# Editing a nanobody against a bacterial GIY-YIG domain-containing protein

Target, the GIY-YIG domain-containing protein: MVAASKKTVAKPAAKTPREPAAKPAVKAPREKRHHHYVYVVELADQVWNEPRFRKANPDYRLGMPFVYVGMTGLDPDLRFDKHKAGIQSNRYVFDYGLRLLPQLYEVYNPMPYEAAREMEVELAIGLREAGYGVWQA

Starting nanobody: EVQLVESGGGVVQPGGSLRLSCAASGFTYKLLIMAWYRQAAGIERELIASIVGRDRTNYVDSVKGRFTISRDNSENTMYLQMNSLRAEDTGLYYCARPLSFDPDLAYWGQGTLVTVSS

Folding the sequences together gives this model.
């Protein structure tokens, strides 16, 4: 059995062990923080009187709802209230917004920012394919 | 034209395994929810598994640990691996792309029959 020599009081080690440019080991794979939300607002039928809205929906199927699809870092209820108050609002939501439609989006929330951004696009596409009239932020 | 086509159903003994496939055409969703439902005789169609994005999955308690939902976006195909099958798993299995969990607001396949019997 080899015993280690007695150590004197350590002097300040001049070097912190510094691996070249390697990033620290990350924790077990976890998704990014889930602070973002997609949401869907029902729009009043009168939005169909807007020429730009009609132009954006060439595949609209008669009788289907009109909706706005958005993304937010806020609770969707709070974001909707801000729209209706004219605070950083979308014009169609301000003028025509009726209510949130949680059944169309709640399953996706919450998620990281980049996932929410991508989901906003895919959700709008999916709703248009189902015949909805859609405006996307 | 959106279409969903299930396959892989059949007859299997209790404790056996089957793998169902759902081939999607007319769209290429990568992130939107896809789901499996099943319908036993005399019972309403029930949600059994769902997937959002690549790997965010949910299961009803009766299939947890036995069934695994997955998707392969390069083949635009969703799968349901069913292990440790029981007689109670007998039914018609549907893949779906829900707009909501209301059955009236979803695209549906035609279904594939799974029979678990000795």
């Amino acid at each position: 059995m080899v015993a280690a020599s007695k150590k004197t009081v350590a002097k300040p080690a001049a070097k912190t062990p510094r691996e070249p440019a390697a990033k620290p080991a990350v924790k077990a794979p976890r998704e990014k923080r889930h602070h973002h939300y997609v949401y869907v607002v029902e729009l009043a039928d009168q939005v169909w009187n807007e020429p730009r809205f009609r132009k954006a929906n060439p595949d609209y199927r008669l009788g289907m709802p009109f909706v706005y699809v958005g993304m937010t870092g806020l609770d969707p209820d709070l974001r909707f209230d801000k729209h209706k108050a004219g605070i950083q609002s979308n014009r169609y939501v301000f003028d025509y917004g009726l209510r949130l439609l949680p059944q169309l989006y709640e399953v996706y929330n919450p998620m990281p920012y980049e996932a929410a951004r991508e989901m906003e696009v895919e959700l709008a596409i999916g709703l248009r394919e189902a015949g909805y009239g859609v405006w996307q932020a | 034209e959106v279409q969903l086509v299930e396959s892989g159903g059949g007859v299997v003994q209790p404790g056996g395994s089957l793998r169902l496939s759902c081939a999607a055409s007319g769209f290429t969703y990568k992130l939107l929810i896809m789901a499996w439902y099943r319908q036993a005789a005399g019972i309403e169609r029930e949600l059994i598994a769902s997937i959002v994005g690549r790997d965010r999955t949910n299961y009803v308690d009766s299939v947890k640990g036995r069934f695994t939902i997955s998707r392969d976006n390069s083949e635009n195909t969703m799968y349901l691996q069913m292990n440790s099958l029981r007689a109670e798993d007998t039914g018609l299995y549907y893949c779906a792309r829900p707009l909501s969990f209301d059955p009236d607001l979803a695209y549906w396949g035609q279904g594939t029959l799974v029979t678990v019997s000795s």

The site is mostly helical, spanning target Q103 to P110 and E118 to Y132. It mixes greasy side chains, including V107, Y108 and L123, with the acids E118, E122 and E129. Numbering is sequential along each chain and follows no antibody scheme.

All structures and binding effects here are predicted; none is measured. Each mutant is built on and compared with the best design so far, and its edits carry forward only if it improves on that design.

## F27Y+V52I+L99Y

Does F27Y+V52I+L99Y damage predicted binding?

Result: It does, severely. Beforehand, binder F27 grazes target E129, while binder V52 and L99 rest against target Y108 and A130, respectively. The mutant has no reliable pose. All three side chains grow, so crowding is a possible cause.

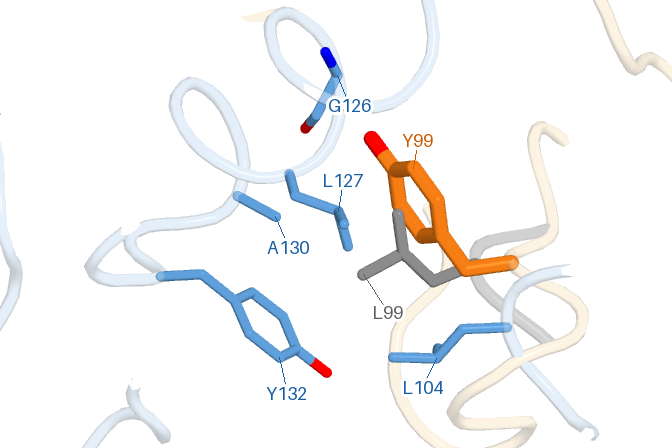
L99Y overlaid on the earlier pose, with the old side chain gray, the new one orange, and target residues, including L127 and A130, blue. These views use one predicted model apiece and draw its polar contacts as dashes; the text goes by what most predictions agree on, which may be fewer bonds.

## L31F+D55N+S100Y

Is L31F+D55N+S100Y tolerated without loss of predicted affinity?

Result: No, the predicted loss is large. Binder L31 lies against target E118, M119 and E122, and binder S100 against target Q103; binder D55 has no steady partner. The new rings may not fit, though the mutant cannot be placed with confidence.

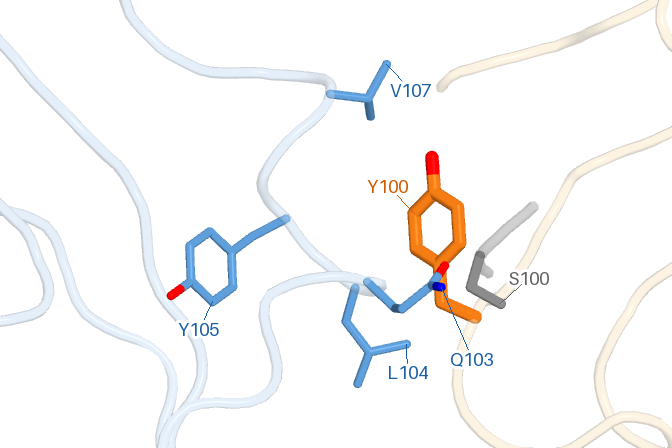
S100Y on the earlier pose, near target Q103, L104 and V107.

## L99T+S100A+F101S

Would L99T+S100A+F101S leave predicted binding unaffected?

Result: No, it would drop sharply. These CDR3 residues originally meet target A130, Q103 and V107, respectively. No dependable pose remains, perhaps because trading leucine and phenylalanine for small polar residues removes hydrophobic surface.

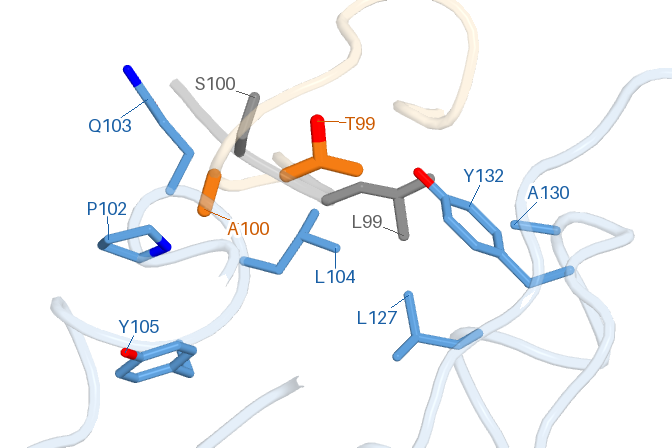
L99T+S100A on the earlier pose, near target Q103 and A130.

## L31I+L99Q+S100W

How should L31I+L99Q+S100W rank against the best design so far?

Result: Far below it in predicted binding, with no settled pose. The edits move a side-chain branch beside target M119 and E122, bring a polar amide to target A130, and add bulk at target Q103. Any of these could be responsible.

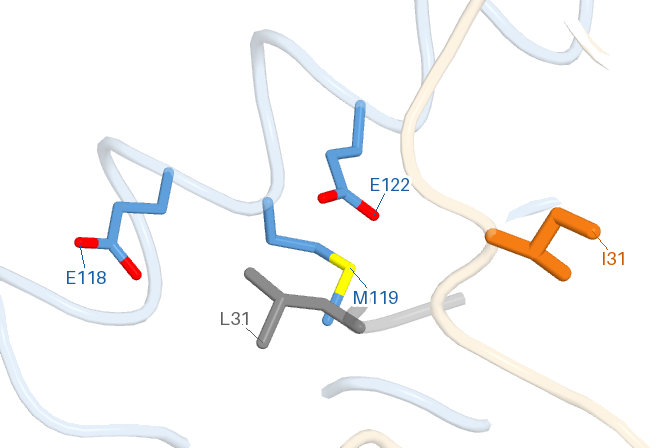
L31I on the earlier pose, near target E118, M119 and E122.

## L31Y+R97N+Y107I

Does L31Y+R97N+Y107I harm modelled binding?

Result: It does; modelled binding suffers greatly. Besides replacing binder L31, the edits shorten binder R97, which brushes target G126, and remove binder Y107, which hydrogen-bonds to the target E129 backbone. The new pose is uncertain, but an isoleucine side chain cannot make that bond.

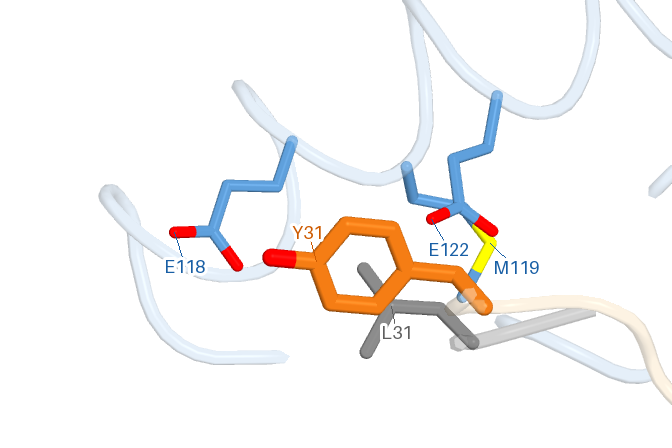
L31Y on the earlier pose, near target E118, M119 and E122.

## Y29R+L32P+S100G

Is Y29R+L32P+S100G tolerated without loss of computed affinity?

Result: No, computed affinity falls steeply, and no clear pose emerges. Binder Y29 originally meets target G126 and E129, and binder L32 hydrogen-bonds through its backbone to target E122. Proline lacks an amide hydrogen and may distort CDR1, while glycine offers target Q103 no side chain.

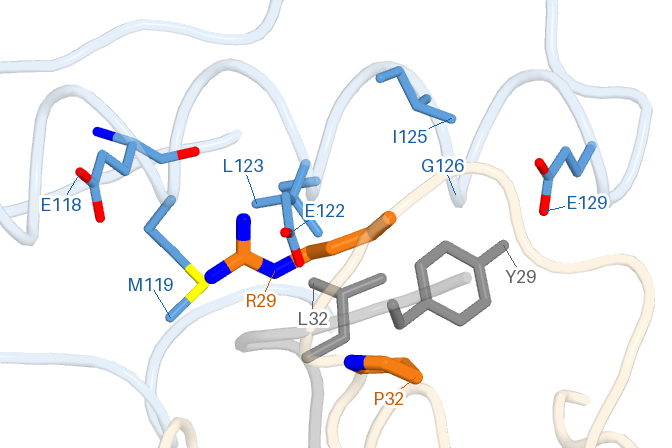
Y29R+L32P on the earlier pose, near target E122, G126 and E129.

## L32M+R56P

Is it true that L32M+R56P leaves predicted binding unchanged?

Result: No, it drops a long way. Binder L32 nestles against target Y108, E122 and L123, and binder R56 hydrogen-bonds to the target backbone at V107 and Y108. Proline cannot donate those bonds, though without a trustworthy pose, methionine's share is unknown.

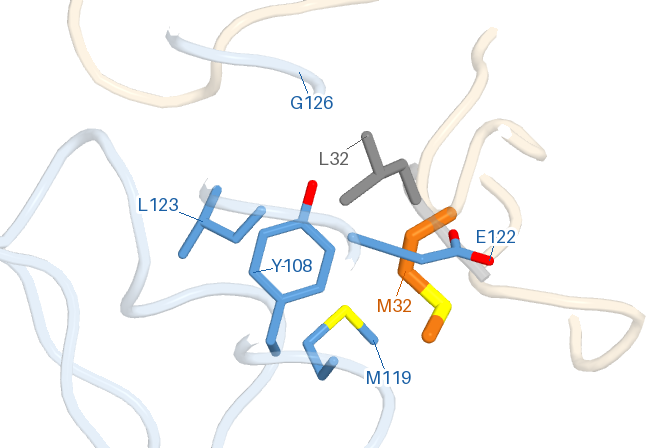
L32M on the earlier pose, near target Y108, E122 and L123.

## V52L+R56S+D102L

Where does V52L+R56S+D102L rank against the best design so far?

Result: Far lower in predicted binding, with its placement unresolved. Binder V52 and R56 both engage target Y108, whereas binder D102 has no lasting contact. Serine may be too short to reach the backbone that arginine holds.

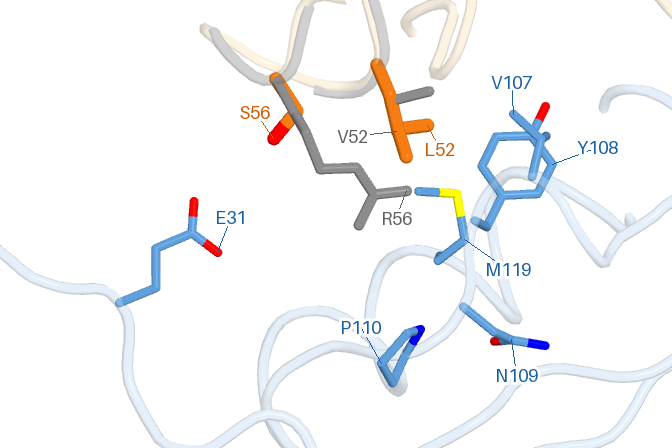
V52L+R56S on the earlier pose, near target V107, Y108 and P110.

## F27W+Y29W+R97L

Does F27W+Y29W+R97L weaken predicted binding?

Result: It does, greatly. Binder F27 and R97 only skim the target, but binder Y29 leans on target G126 and hydrogen-bonds to target E129. Two tryptophans may overcrowd this helix face, although there is no reliable pose to check.

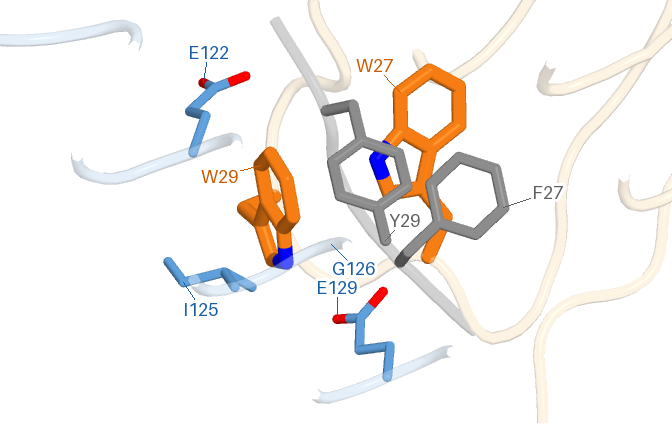
F27W+Y29W on the earlier pose, near target I125, G126 and E129.

## K30S+L31R+Y107R

Can the binder take K30S+L31R+Y107R without losing predicted affinity?

Result: No, the predicted cost is heavy, and no convincing pose forms. Binder K30 and L31 originally hold target E122 through their backbones, and binder Y107 bonds to target E129. Arginine might seem suited to these acids, but charge apparently cannot make up for what is removed.

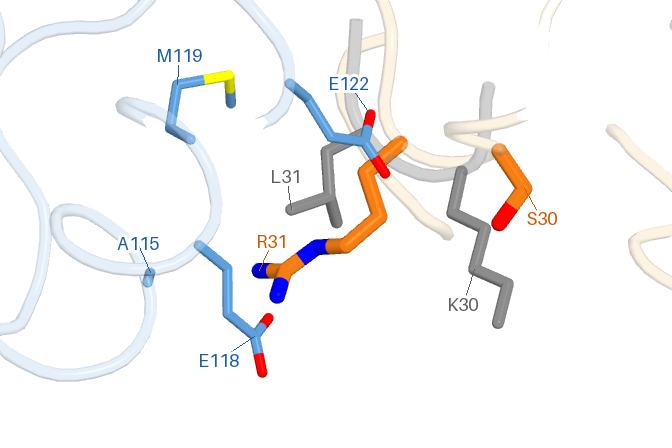
K30S+L31R on the earlier pose, near target E118, M119 and E122.

## T28K+Y29S+L99I

Would T28K+Y29S+L99I leave predicted binding unaffected?

Result: No, it would rise greatly, making this the best design so far. Binder T28 has no steady contact, but K28 hydrogen-bonds through its backbone to target E129. Binder S29 bonds to that glutamate through both backbone and side chain, and rests on target I125 instead of G126 and E129. Binder I99 trades leucine's packing on target A130 for light touches on target Q103, L104, L127, A130 and Y132.

The pose shifts, costing binder L31 its contact with target M119 and binder L32 its backbone bond to target E122. The smaller serine may let the CDR1 backbone approach the helix, but no edit can be credited alone. All three carry forward.

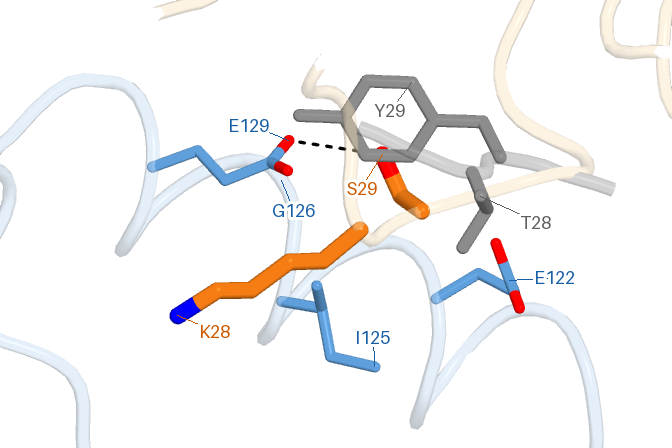
T28K+Y29S near target I125 and E129, with the old binder laid onto the new pose.

## L32E+I33L+S100T

How does L32E+I33L+S100T rank against the best design so far?

Result: Far beneath it in predicted binding, with no dependable pose. Beforehand, binder L32 contacts target Y108, E122 and L123, binder I33 meets target V107 and Y108, and binder S100 meets target Q103. A new acid beside target E122 plausibly brings repulsion.

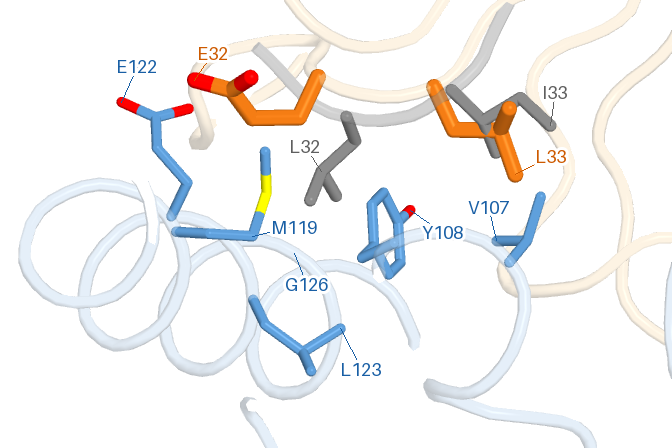
L32E+I33L on the earlier pose, near target Y108, E122 and L123.

## R56F+F101S+L105V

Does R56F+F101S+L105V damage computed binding?

Result: It does, badly, leaving the pose uncertain. Binder F101 and L105 only graze the target at this stage, whereas binder R56 bonds to the target backbone at Y108 and P110. Phenylalanine's ring cannot replace those hydrogen bonds, a possible reason for the loss.

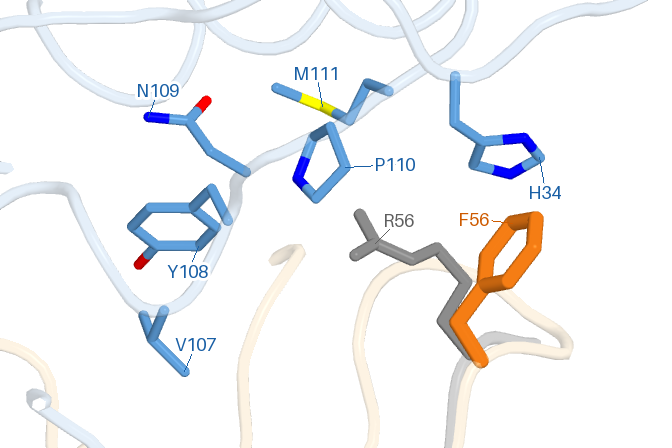
R56F on the earlier pose, near target Y108 and P110.

## L32D+S100L

Is L32D+S100L tolerated without loss of modelled affinity?

Result: No, modelled affinity plunges, and no firm pose results. Aspartate brings negative charge where binder L32 meets target E122 and L123, a likely mismatch. Enlarging binder S100 beside target Q103 may contribute.

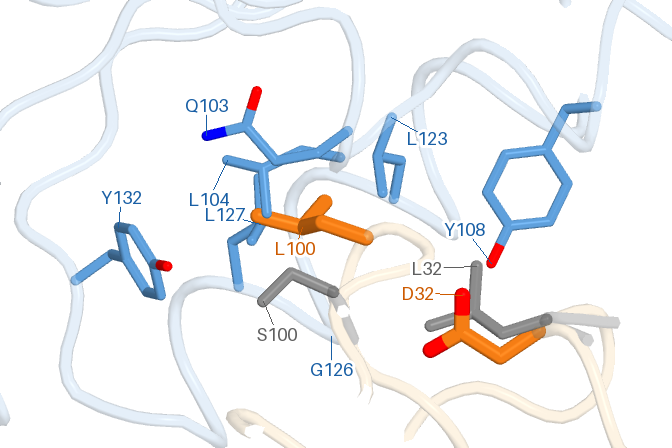
L32D+S100L on the earlier pose, near target Q103, Y108 and L123.

## K28R+P98M

Is it true that K28R+P98M leaves predicted binding unchanged?

Result: No, it rises, and both edits join the best design so far. Binder R28 keeps lysine's backbone bond to target E129, and binder M98 brushes target Y108, where proline has no steady contact. These contacts alone hardly explain the gain.

A shift in pose may matter more. Binder V52 gains target V107, and binder I99 gains packing on target G126 and a backbone bond to target Y108. Meanwhile, binder I33 loses its backbone bond to that tyrosine, and binder S100 loses its packing on target Q103.

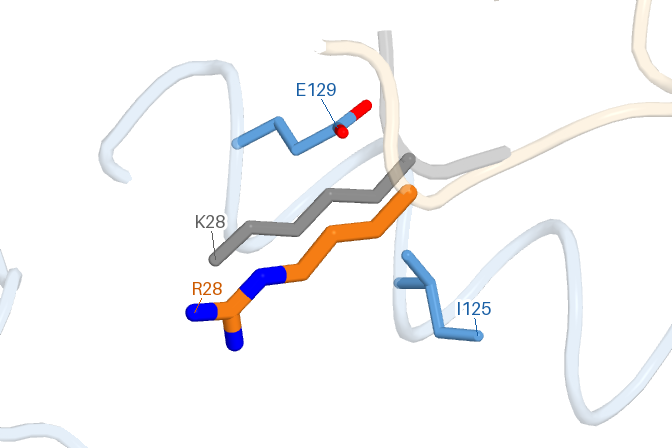
K28R near target I125 and E129.

## L32K+F101Y

Where should L32K+F101Y rank against the best design so far?

Result: Far below it in predicted binding. Binder Y101 keeps phenylalanine's contact with target V107, but binder K32 merely skims target Y108, giving up leucine's packing. As the pose shifts, binder S29 swaps its side-chain bond to target E129 for bonds to target E122, binder L31 loses its backbone bond to target E122, and binder V52 leaves target V107. The lysine seems the likelier cause.

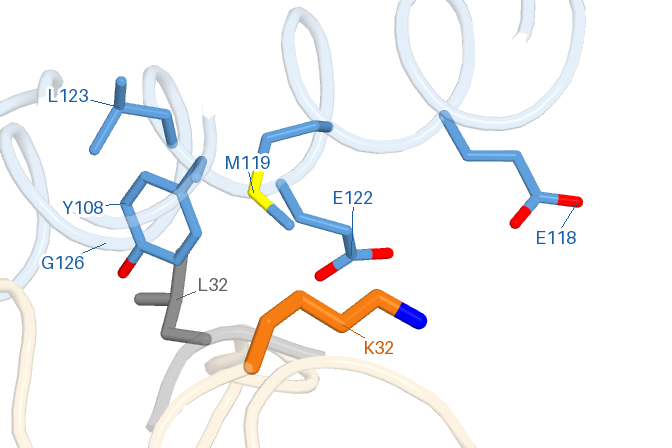
L32K near target Y108, E122 and L123.

## L32T+G53Y+I99R

Does L32T+G53Y+I99R harm predicted binding?

Result: It does, severely, despite new contacts. Binder Y53 lies against target A115, E118 and M119 and hydrogen-bonds to E118, where glycine makes only glancing contact. Binder R99 keeps the backbone bond to target Y108, adds a bond to target G126, and trades target L127 for A130. However, binder T32 only grazes target Y108, and the shifted pose moves binder S29's bonds from target E129 to E122. Those losses appear to outweigh the gains.

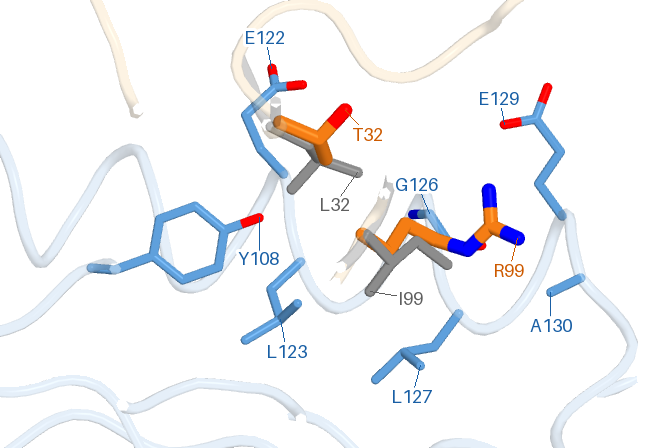
L32T+I99R near target Y108, L123, G126 and A130.

## S29Q+L32W

Is S29Q+L32W tolerated without loss of predicted affinity?

Result: No, predicted affinity falls sharply. The pose shifts, and binder Q29 engages target E122 and G126 instead of I125 and E129. Binder W32 sits on target G126, away from leucine's partners. Both replacements may be too large for the earlier arrangement.

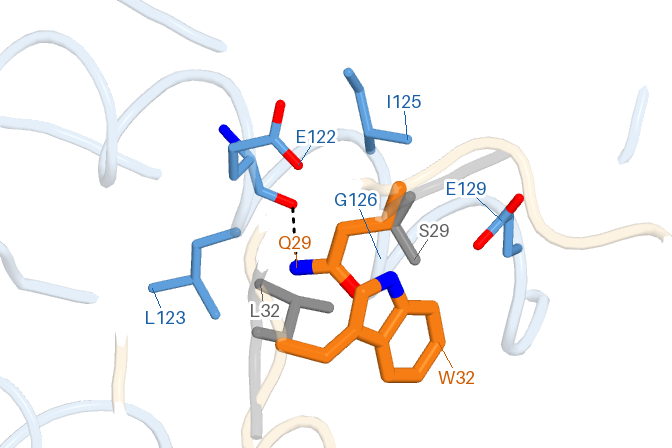
S29Q+L32W near target E122, G126 and E129, with the old binder laid onto the new pose.

## What this target wants from a binder

The best design overall carries T28R+Y29S+P98M+L99I. Its predicted binding is far better than the start's, and its interface is modelled with confidence.

Final sequence: EVQLVESGGGVVQPGGSLRLSCAASGFRSKLLIMAWYRQAAGIERELIASIVGRDRTNYVDSVKGRFTISRDNSENTMYLQMNSLRAEDTGLYYCARMISFDPDLAYWGQGTLVTVSS

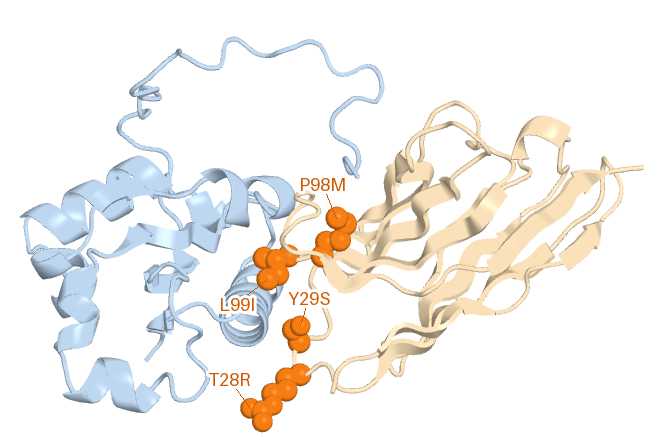
The whole final complex, with the target pale blue, the binder pale orange, and side chains that differ from the start as orange spheres.

Every mutant combines edits, so preferences at single positions are inferences. In CDR1, the predictions favor backbone hydrogen bonds to the target's acids: binder R28 and a small S29 hold target E129, while binder K30 and L31 hold target E122. Binder R54 and R97 add salt bridges to target E118 and E129, respectively.

They also favor well-fitting hydrophobic side chains: binder L32 against target Y108, E122 and L123, binder I33, V52 and F101 around target V107 and Y108, binder I99 on target G126 and L127, and binder L105 on target Y132. Long hydrogen-bond donors, binder R56 and Y107, reach the target backbone.

The predictions argue against bulky replacements at binder position 29, polar or aromatic residues at 99, and giving up binder L31, R56 or Y107. Above all, they favor keeping binder L32: every mutant that replaces it fares far worse, whether the substitute is charged, polar or hydrophobic.